# Exploring a minibinder for a BioF2-like acetyltransferase domain

The target is a bacterial BioF2-like acetyltransferase domain-containing protein, possibly just one domain of it: MTGYLHTKYAESLAELGFPRLLPKSQGWILERKIPGFPYQDAIGCYPLFACKDWNMVCEDLESIDNELVSLAVVTDPFGNYEVEDLNQCFNHKVIPFKEHFIVDLTSPLDTFISSHHRRYIRKALQDVQVEKCQDPMQSILDWIELYNVLIERHNIRGISAFSQQSFINQLQVPGLFMFRAVHQEVTVGINLWYVHSNVGYYHLGAYSDLGYQLRASFALFWSAIEYFSDIKLRWLNLGAGAGLKGTETDGLSRFKEGWSTGTRTAYFCCHIFDPRKYTQIMNEKDIPATEYFPAYRKGEFK

The starting design is a 67-residue minibinder: GYSLEQLFLMMLDTLEQMQEAVDEYKEDAKDSNSKQAKKDLAEITAEYKKLKAKMTTLIQQFIAKLQ

Predicted starting complex, target first:
């Protein structure tokens, strides 16, 4: 078990919900209290729900029975399932959520990387050197500092999104790869990847203001893609495009698209374990019709 | 329908991805100095600002619920 399937990754998300292992599929969900009720529901791990045996997901959901009210997950696009299998397991809704940009690493790198990206790779490598960190924990303070820059750039206030312990756990997940961009002995960017089986998943990246000016993201993505190609990885998952409502923001997805050979669908899957409790919550909160799931949490936005 | 928790870190990655895209359009407009490249830049910048404002609002709502 490595990457998004690993226990340490699920534990790093404990601020989002209490980690629960599905024993037959070996996937992790996050249990949550439903405010105002003595009941719980669950969500899959961010950014995707992955498991070892997709054929066993149905049995795991049946074993939960009415212990939880509901579950929502976003599936790993590289999971070994068909949409029909998901529809048989999840009783409320299975719909396309986002297209993830992917790389088929059997393709020669110079055949699919855009001419624009190749130009910016050359520019960035004039000023930036990239190294794969042999011990990612030696860069934990650099990572936290760059992540705080990311938070501040977007005017996010109140708290850091994750505790320092969350990132300590994330950097110790088996299958983690860290790439560090350096300019004149200063770290200007860091990218994090998880590898599981034959797939590399882009997880997170953060840059200093100087890193943005030097286009460090191009050096980092190129170096990671080249490294994963050299070690004969089969696929990369670069994550979802920019759109909130599907593919209508193609121009804003230009960065990931320029690295990719295609796309693969992630599915939003919803399950109601206890319809009676679900209906009780809906009635007491007087929730109007909504596409949000679970519908009773729609009122959590103001 | 998505939970806010599933959107939070995805929204940070999306914000960075959008910023990179806008920067690429800026370089295209600078390099070509064409009317079409400037128009493309203006359109993508407007879309970026609209989506960023929406995402920032959702992130702040999420953070408020953690308190």
């Amino acid at each position: 078990m490595t990457g998004y399937l690993h226990t340490k990754y699920a534990e790093s998300l404990a601020e989002l919900g209490f980690p629960r292992l599905l024993p037959k599929s070996q996937g992790w969900i996050l249990e949550r209290k439903i405010p105002g009720f003595p009941y719980q529901d669950a969500i899959g791990c961010y950014p995707l729900f992955a498991c070892k045996d997709w054929n066993m997901v149905c049995e795991d959901l049946e074993s939960i029975d009415n212990e939880l009210v509901s579950l929502a997950v976003v599936t790993d696009p590289f999971g070994n399932y068909e949409v029909e299998d998901l529809n048989q397991c999840f009783n409320h809704k299975v719909i396309p959520f986002k297209e993830h940009f992917i790389v088929d690493l059997t393709s020669p790198l110079d055949t699919f990387i855009s001419s624009h990206h190749r130009r910016y790779i050359r520019k960035a490598l004039q000023d930036v050197q990239v190294e794969k960190c042999q011990d990612p924990m030696q860069s934990i303070l650099d990572w936290i500092e760059l992540y705080n820059v990311l938070i501040e750039r977007h005017n996010i206030r109140g708290i850091s999104a994750f505790s320092q312990q969350s990132f300590i756990n994330q950097l110790q997940v088996p299958g983690l790869f860290m790439f560090r961009a350096v300019h004149q002995e200063v770290t200007v960017g860091i990218n994090l990847w998880y590898v599981h089986s034959n797939v590399g998943y882009y997880h997170l990246g953060a840059y200093s203001d100087l890193g943005y000016q030097l286009r460090a993201s191009f050096a980092l993505f190129w170096s990671a893609i080249e490294y994963f190609s050299d070690i004969k990885l089969r696929w990369l998952n670069l994550g979802a495009g920019a759109g909130l409502k599907g593919t209508e923001t193609d121009g804003l997805s230009r960065f990931k698209e320029g690295w990719s050979t295609g796309t693969r669908t992630a599915y939003f899957c919803c399950h109601i374990f206890d319809p009676r409790k679900y209906t009780q919550i809906m009635n007491e909160k007087d929730i109007p019709a909504t596409e949000y799931f679970p519908a009773y949490r729609k009122g959590e936005f103001k | 329908g998505y939970s806010l928790e599933q959107l939070f870190l995805m929204m940070l990655d999306t914000l960075e991805q959008m910023q990179e895209a806008v920067d690429e359009y800026k370089e295209d407009a600078k390099d070509s100095n064409s009317k079409q490249a400037k128009k493309d830049l203006a359109e993508i910048t407007a879309e970026y600002k609209k989506l960023k404002a929406k995402m920032t609002t959702l992130i702040q709502q999420f953070i408020a619920k953690l308190q």

Binder helix 1 supplies most of the starting interface. It runs from nonpolar target side chains, including Y46, L150 and F162, past A242 and L252 to the positively charged R254. Helix 2 adds contacts with the target's I156, L244 and F301.

All structures and binding effects here are computed, so experiments might show something different. Each variant is made from, and compared with, the working design, meaning the best so far. Replacements are always in the binder.

## 1. What do Y25->M and I59->L do?

Result: The variant is expected to be a much weaker binder. Originally, Y25 rests against target G251 and R254, and I59 against target I156; afterward, no reliable placement emerges. Losing the aromatic ring or changing the branching may spoil the fit.

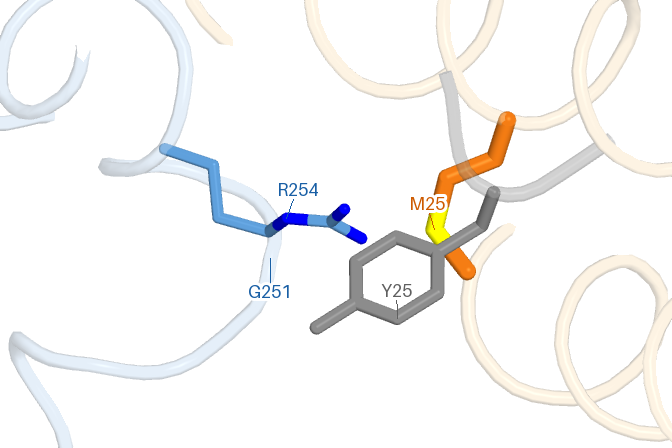
Y25->M near target G251 and R254, with the old side chain gray, the new one orange and target residues blue. Only one of the repeated predictions is pictured each time, with dashes for its possible hydrogen bonds; the discussion ignores those that don't recur across predictions.

## 2. How do D28->E and T56->E fare?

Result: A stronger binder is expected, and both replacements enter the working design. On helix 1, E28 keeps the salt bridge to target R254. On helix 2, E56 grazes target H154 and N155, where threonine grazed only H154. Glutamate's longer reach may help, but neither replacement can be credited alone.

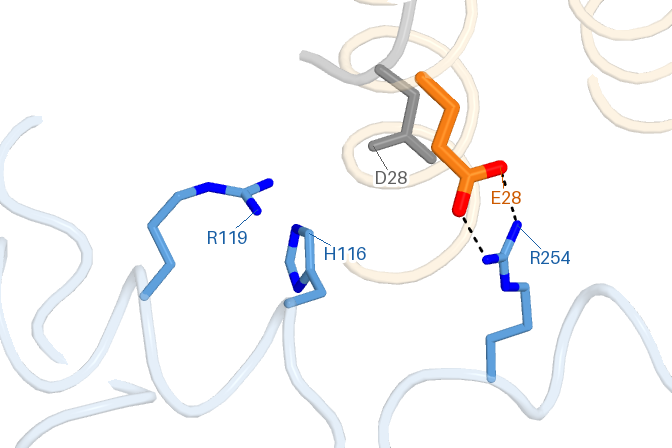
D28->E with target H116, R119 and R254.

## 3. What happens with M10->E?

Result: This is expected to be a weaker binder. In helix 1, M10 lies against target Y46, F97 and K98, with a backbone hydrogen bond to Y46. E10 holds no lasting contact, and the binder sits differently. A charged carboxylate probably suits this aromatic patch less than a flexible, nonpolar methionine does.

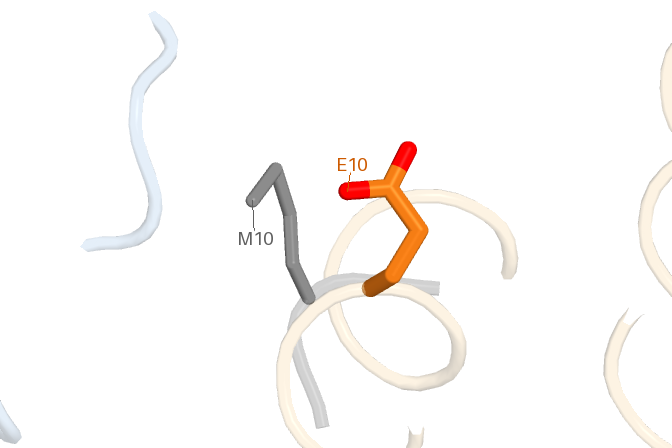
M10->E in overlaid binders, with no target residue near enough to draw.

## 4. What if M10->E comes with K65->A?

Result: The pair is expected to give a weaker binder. The binder repositions, and E10 only brushes target G246. In helix 2, A65 gives up lysine's salt bridge to target E300 and its packing with F301. Any relief from repulsion by target R297 appears insufficient to compensate.

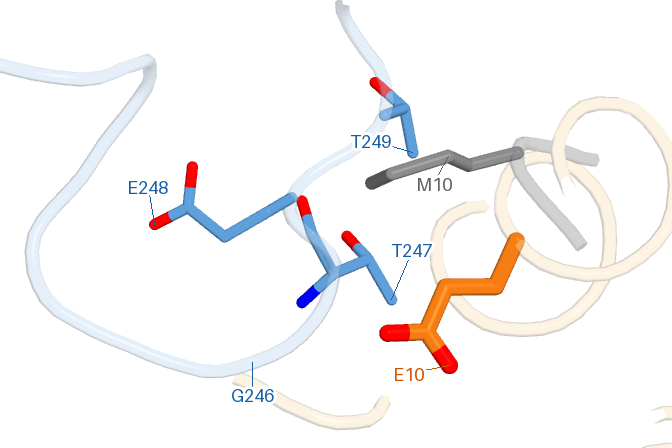
M10->E in overlaid binders, with target G246, T247, E248 and T249.

## 5. What follows from L9->A and A42->P?

Result: A weaker binder is expected. L9 nestles among target Y46, F162 and L204, whereas A9 finds no stable partner in a changed binding arrangement. Position 42 has no consistent contact either way. Alanine may leave the hydrophobic patch underfilled, and proline may disrupt helix 2.

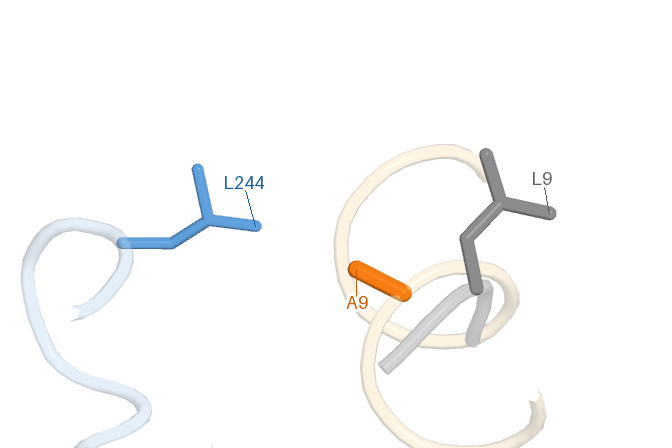
L9->A in overlaid binders, with target L244.

## 6. How does M10->E combine with Q19->K?

Result: The combination is expected to be a much weaker binder, with no dependable bound structure. M10's packing around target Y46 is forfeited. Q19, also in helix 1, only skims target R153, but a lysine there could repel that arginine.

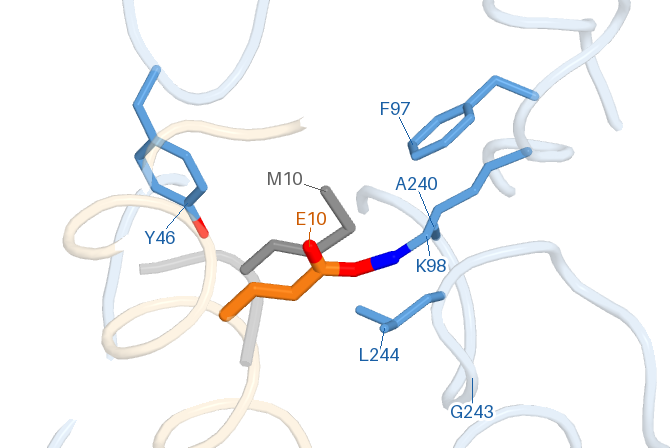
M10->E with target residues including Y46, F97 and K98.

## 7. What about M10->E with Q60->E?

Result: This variant is expected to be a weaker binder. It settles differently, with E10 against target T249, and position 60 in helix 2 loses its hydrogen bond to the target's N155 backbone. Every variant carrying E10 fares worse, consistent with a preference for nonpolar packing there.

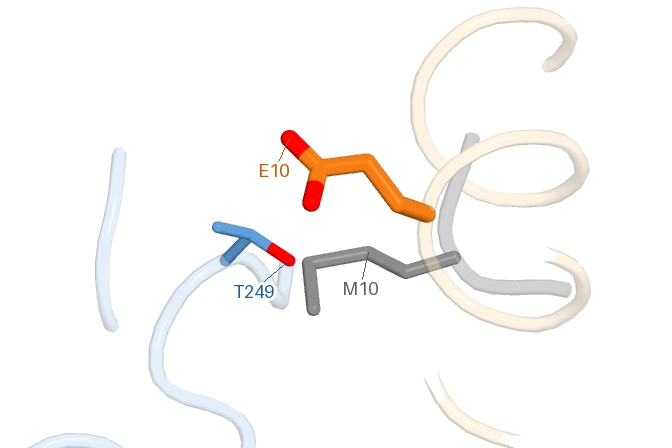
M10->E in overlaid binders, with target T249.

## 8. What does K50->E do?

Result: It is expected to make a much weaker binder. K50, in helix 2, has no persistent target contact, yet the variant cannot be placed reliably. The contacts do not explain this outcome.

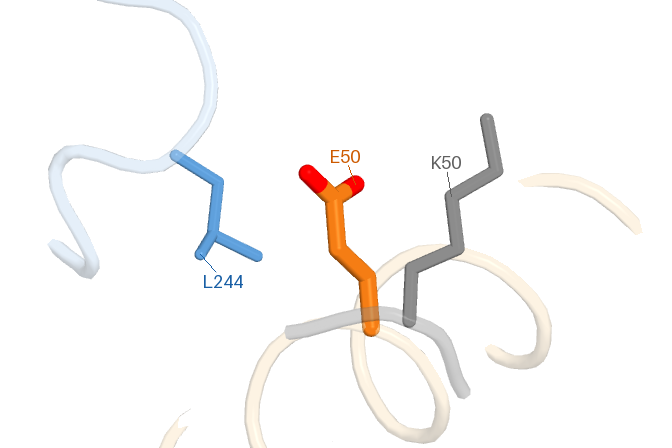
K50->E with target L244.

## 9. Where do Q6->E and Q60->M lead?

Result: A much weaker binder is expected, and its position is uncertain. Binder Q6 touches target I43 and hydrogen-bonds to the A72 backbone, while binder Q60 bonds to the target's N155 backbone. Glutamine can donate a hydrogen bond to a backbone carbonyl, which neither new side chain normally does, so either loss may matter.

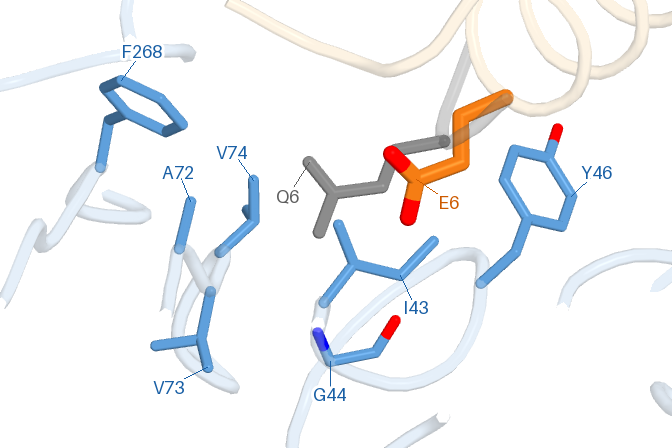
Q6->E with target residues including I43, G44, Y46 and A72.

## 10. What is the effect of E5->G and L7->F?

Result: The design is expected to be a much weaker binder, with no convincing placement. Early in helix 1, E5 meets target L16 and forms a salt bridge with R32, while L7 grazes target Y46 and F97. Glycine removes the charge and may loosen the helix; phenylalanine may crowd its surroundings.

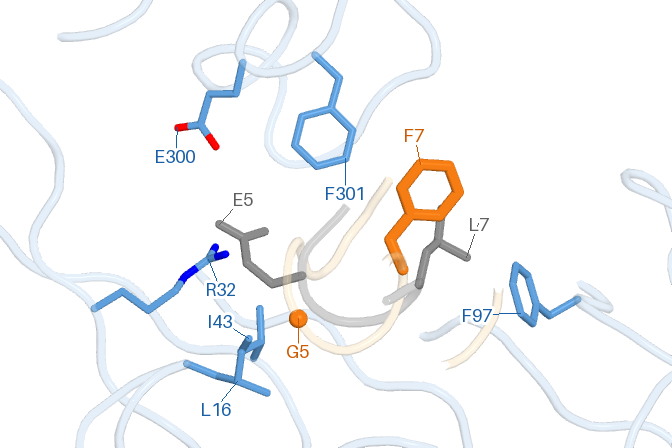
E5->G and L7->F with target residues including L16, R32 and F97.

## 11. How do L9->M and E24->Q compare?

Result: Together they are expected to yield a weaker binder. M9 keeps leucine's packing partners and adds target A161, but loses the backbone hydrogen bond to Y46. Neutral Q24 stays against target H116 and R254 without the salt bridge. Elsewhere, binder F8 gains target I159, while binder Q6, M18 and Q60 lose contacts. The lost polar interactions may outweigh the added packing.

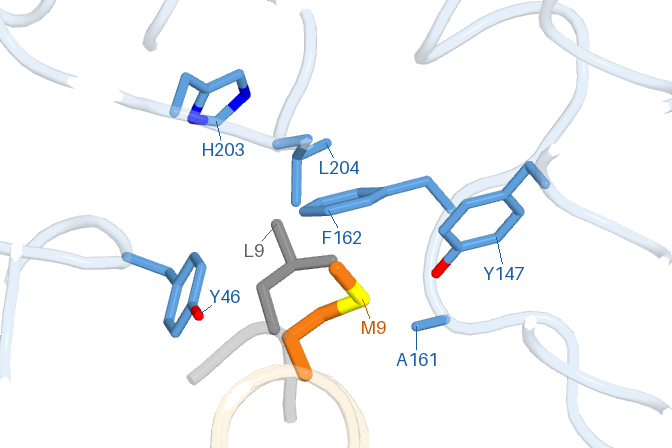
L9->M with target residues including Y46, A161, F162 and L204.

## 12. What happens with M18->F?

Result: This is expected to be a much weaker binder. Midway along helix 1, M18 fits against target A242 and L252; with F18, no trustworthy complex emerges. A rigid ring probably cannot adapt to that space as methionine does.

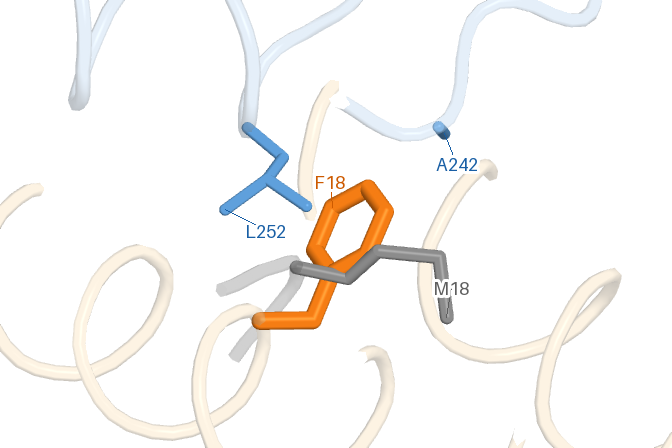
M18->F with target A242 and L252.

## 13. How does F62->Y fare?

Result: The variant is expected to be a stronger binder and becomes the working design. Late in helix 2, the ring exchanges target L16 and A161 for I159. Binder Y2 gains contacts with target Y46 and P47, and binder L9 with A161, while binder M10 loses target F97 and binder Q60 loses its hydrogen bond. The added hydroxyl may favor a ring position that lets helix 1 settle better.

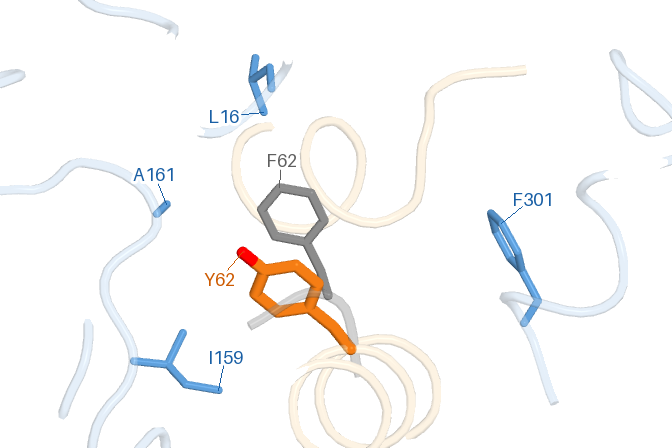
F62->Y with target L16, I159, A161 and F301.

## 14. What if K50->E comes with L51->V?

Result: A stronger binder is expected, so both are carried forward. Previously, K50 had no regular partner and L51 only brushed target T249 and L252. Now the binder shifts, and both new side chains lean on target L244. Binder D13, E16 and Q17 gain packing with target L204, Y207 and L252, respectively, although salt bridges to target K256 and R153 and a hydrogen bond to H154 disappear.

Because K50->E alone fares badly in variant 8, context seems decisive. The smaller valine may permit the shift, though Y62 is also new since then.

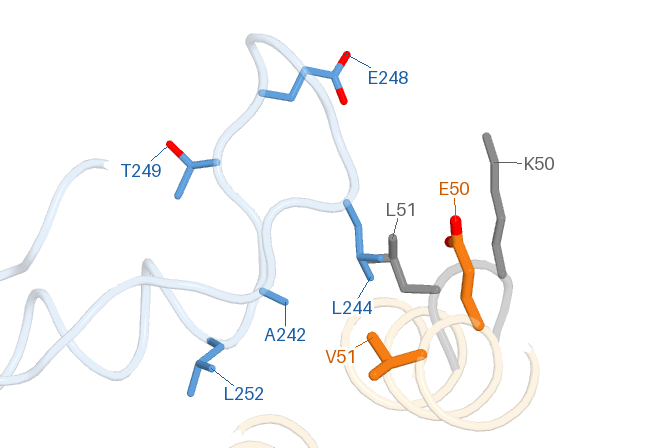
K50->E and L51->V with target residues including L244, T249 and L252.

## 15. What does I59->Q do?

Result: It is expected to be about as strong a binder, and the working design keeps I59. Glutamine preserves the packing with target I156 and I159 and adds a hydrogen bond to the R157 backbone. Meanwhile, binder E20 switches its hydrogen bond from target Y207 to S217, and binder Q6 loses target I43. Gains and losses plausibly cancel.

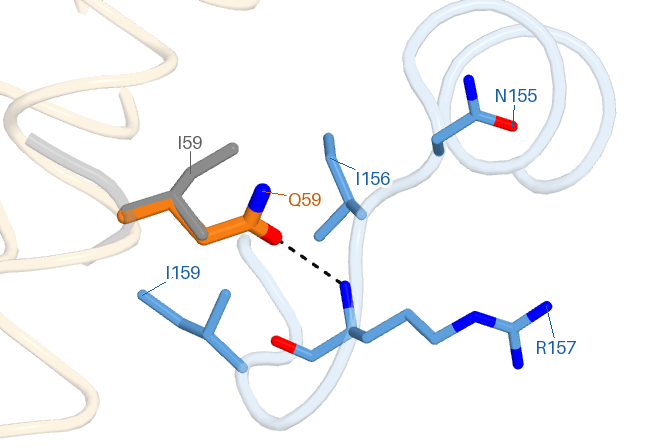
I59->Q with target N155, I156, R157 and I159.

## 16. What follows from T14->Y and L15->H?

Result: The pair is expected to make a much weaker binder, lacking a well-defined placement. In helix 1, T14 abuts target A242 and L15 meets target H154. Tyrosine may be too bulky, or histidine too polar to stand in for leucine.

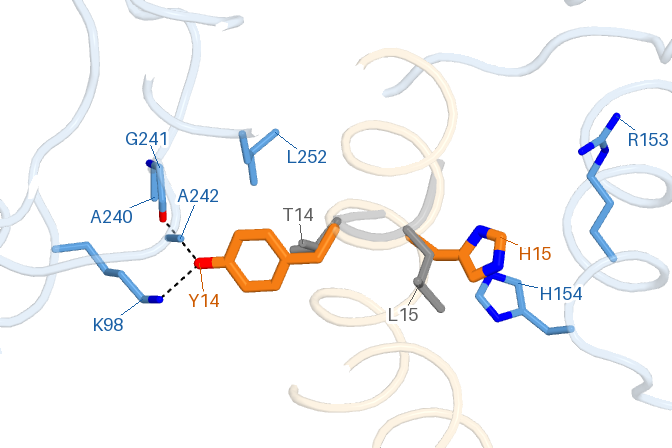
T14->Y and L15->H with target residues including H154, G241 and A242.

## 17. How do Q17->R and I44->R fare?

Result: A much weaker binder is expected, with no credible bound arrangement. Q17 touches target L252 and hydrogen-bonds to K256, while I44 in helix 2 covers target G251. Long, positive arginines may crowd this region or be repelled by target K256 and R254.

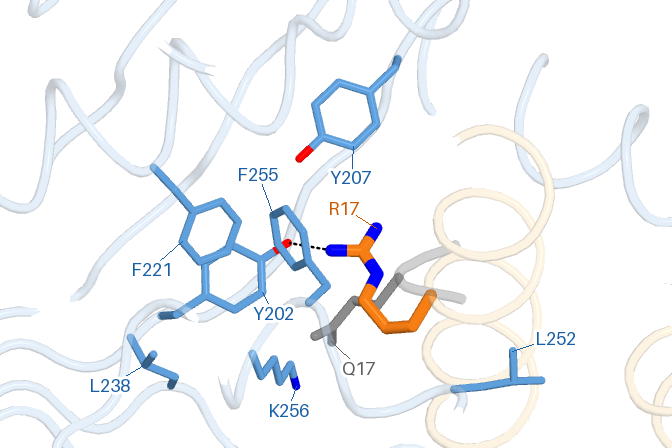
Q17->R with target residues including Y207, L252, F255 and K256.

## Which design comes out best?

Variant 14, carrying D28->E, K50->E, L51->V, T56->E and F62->Y, is expected to be a much stronger binder than the start, and its interface is predicted with confidence.

Its sequence: GYSLEQLFLMMLDTLEQMQEAVDEYKEEAKDSNSKQAKKDLAEITAEYKEVKAKMETLIQQYIAKLQ

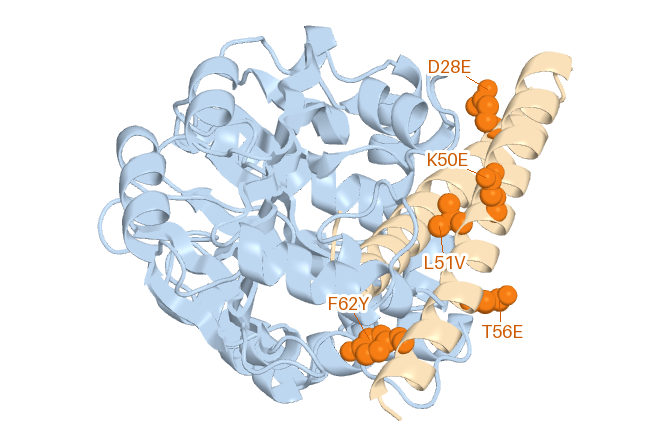
The final complex, with the target pale blue, the binder pale orange and side chains that differ from the start as orange spheres.

## What does this target want from a binder?

The predictions favor a nonpolar core on helix 1: L9 and M10 against target Y46, and flexible M18 against target A242 and L252. Compact T14, nonpolar L15 and hydrogen-bonding Q6 and Q17 also seem worth keeping, though they are only changed in pairs. Farther along, acidic binder residues E24, E28 and D31 complement the target's H116, R119 and K123 region.

On helix 2, the predictions favor E50 together with V51 beside target L244, and Y62 beside target I159. Binder position 59 accepts isoleucine or glutamine.

They disfavor glutamate at binder position 10, phenylalanine at 18, and E50 without its accompanying replacements. Paired variants also caution against shrinking L9, enlarging T14, placing arginines at 17 and 44, and putting glycine or proline into the helices.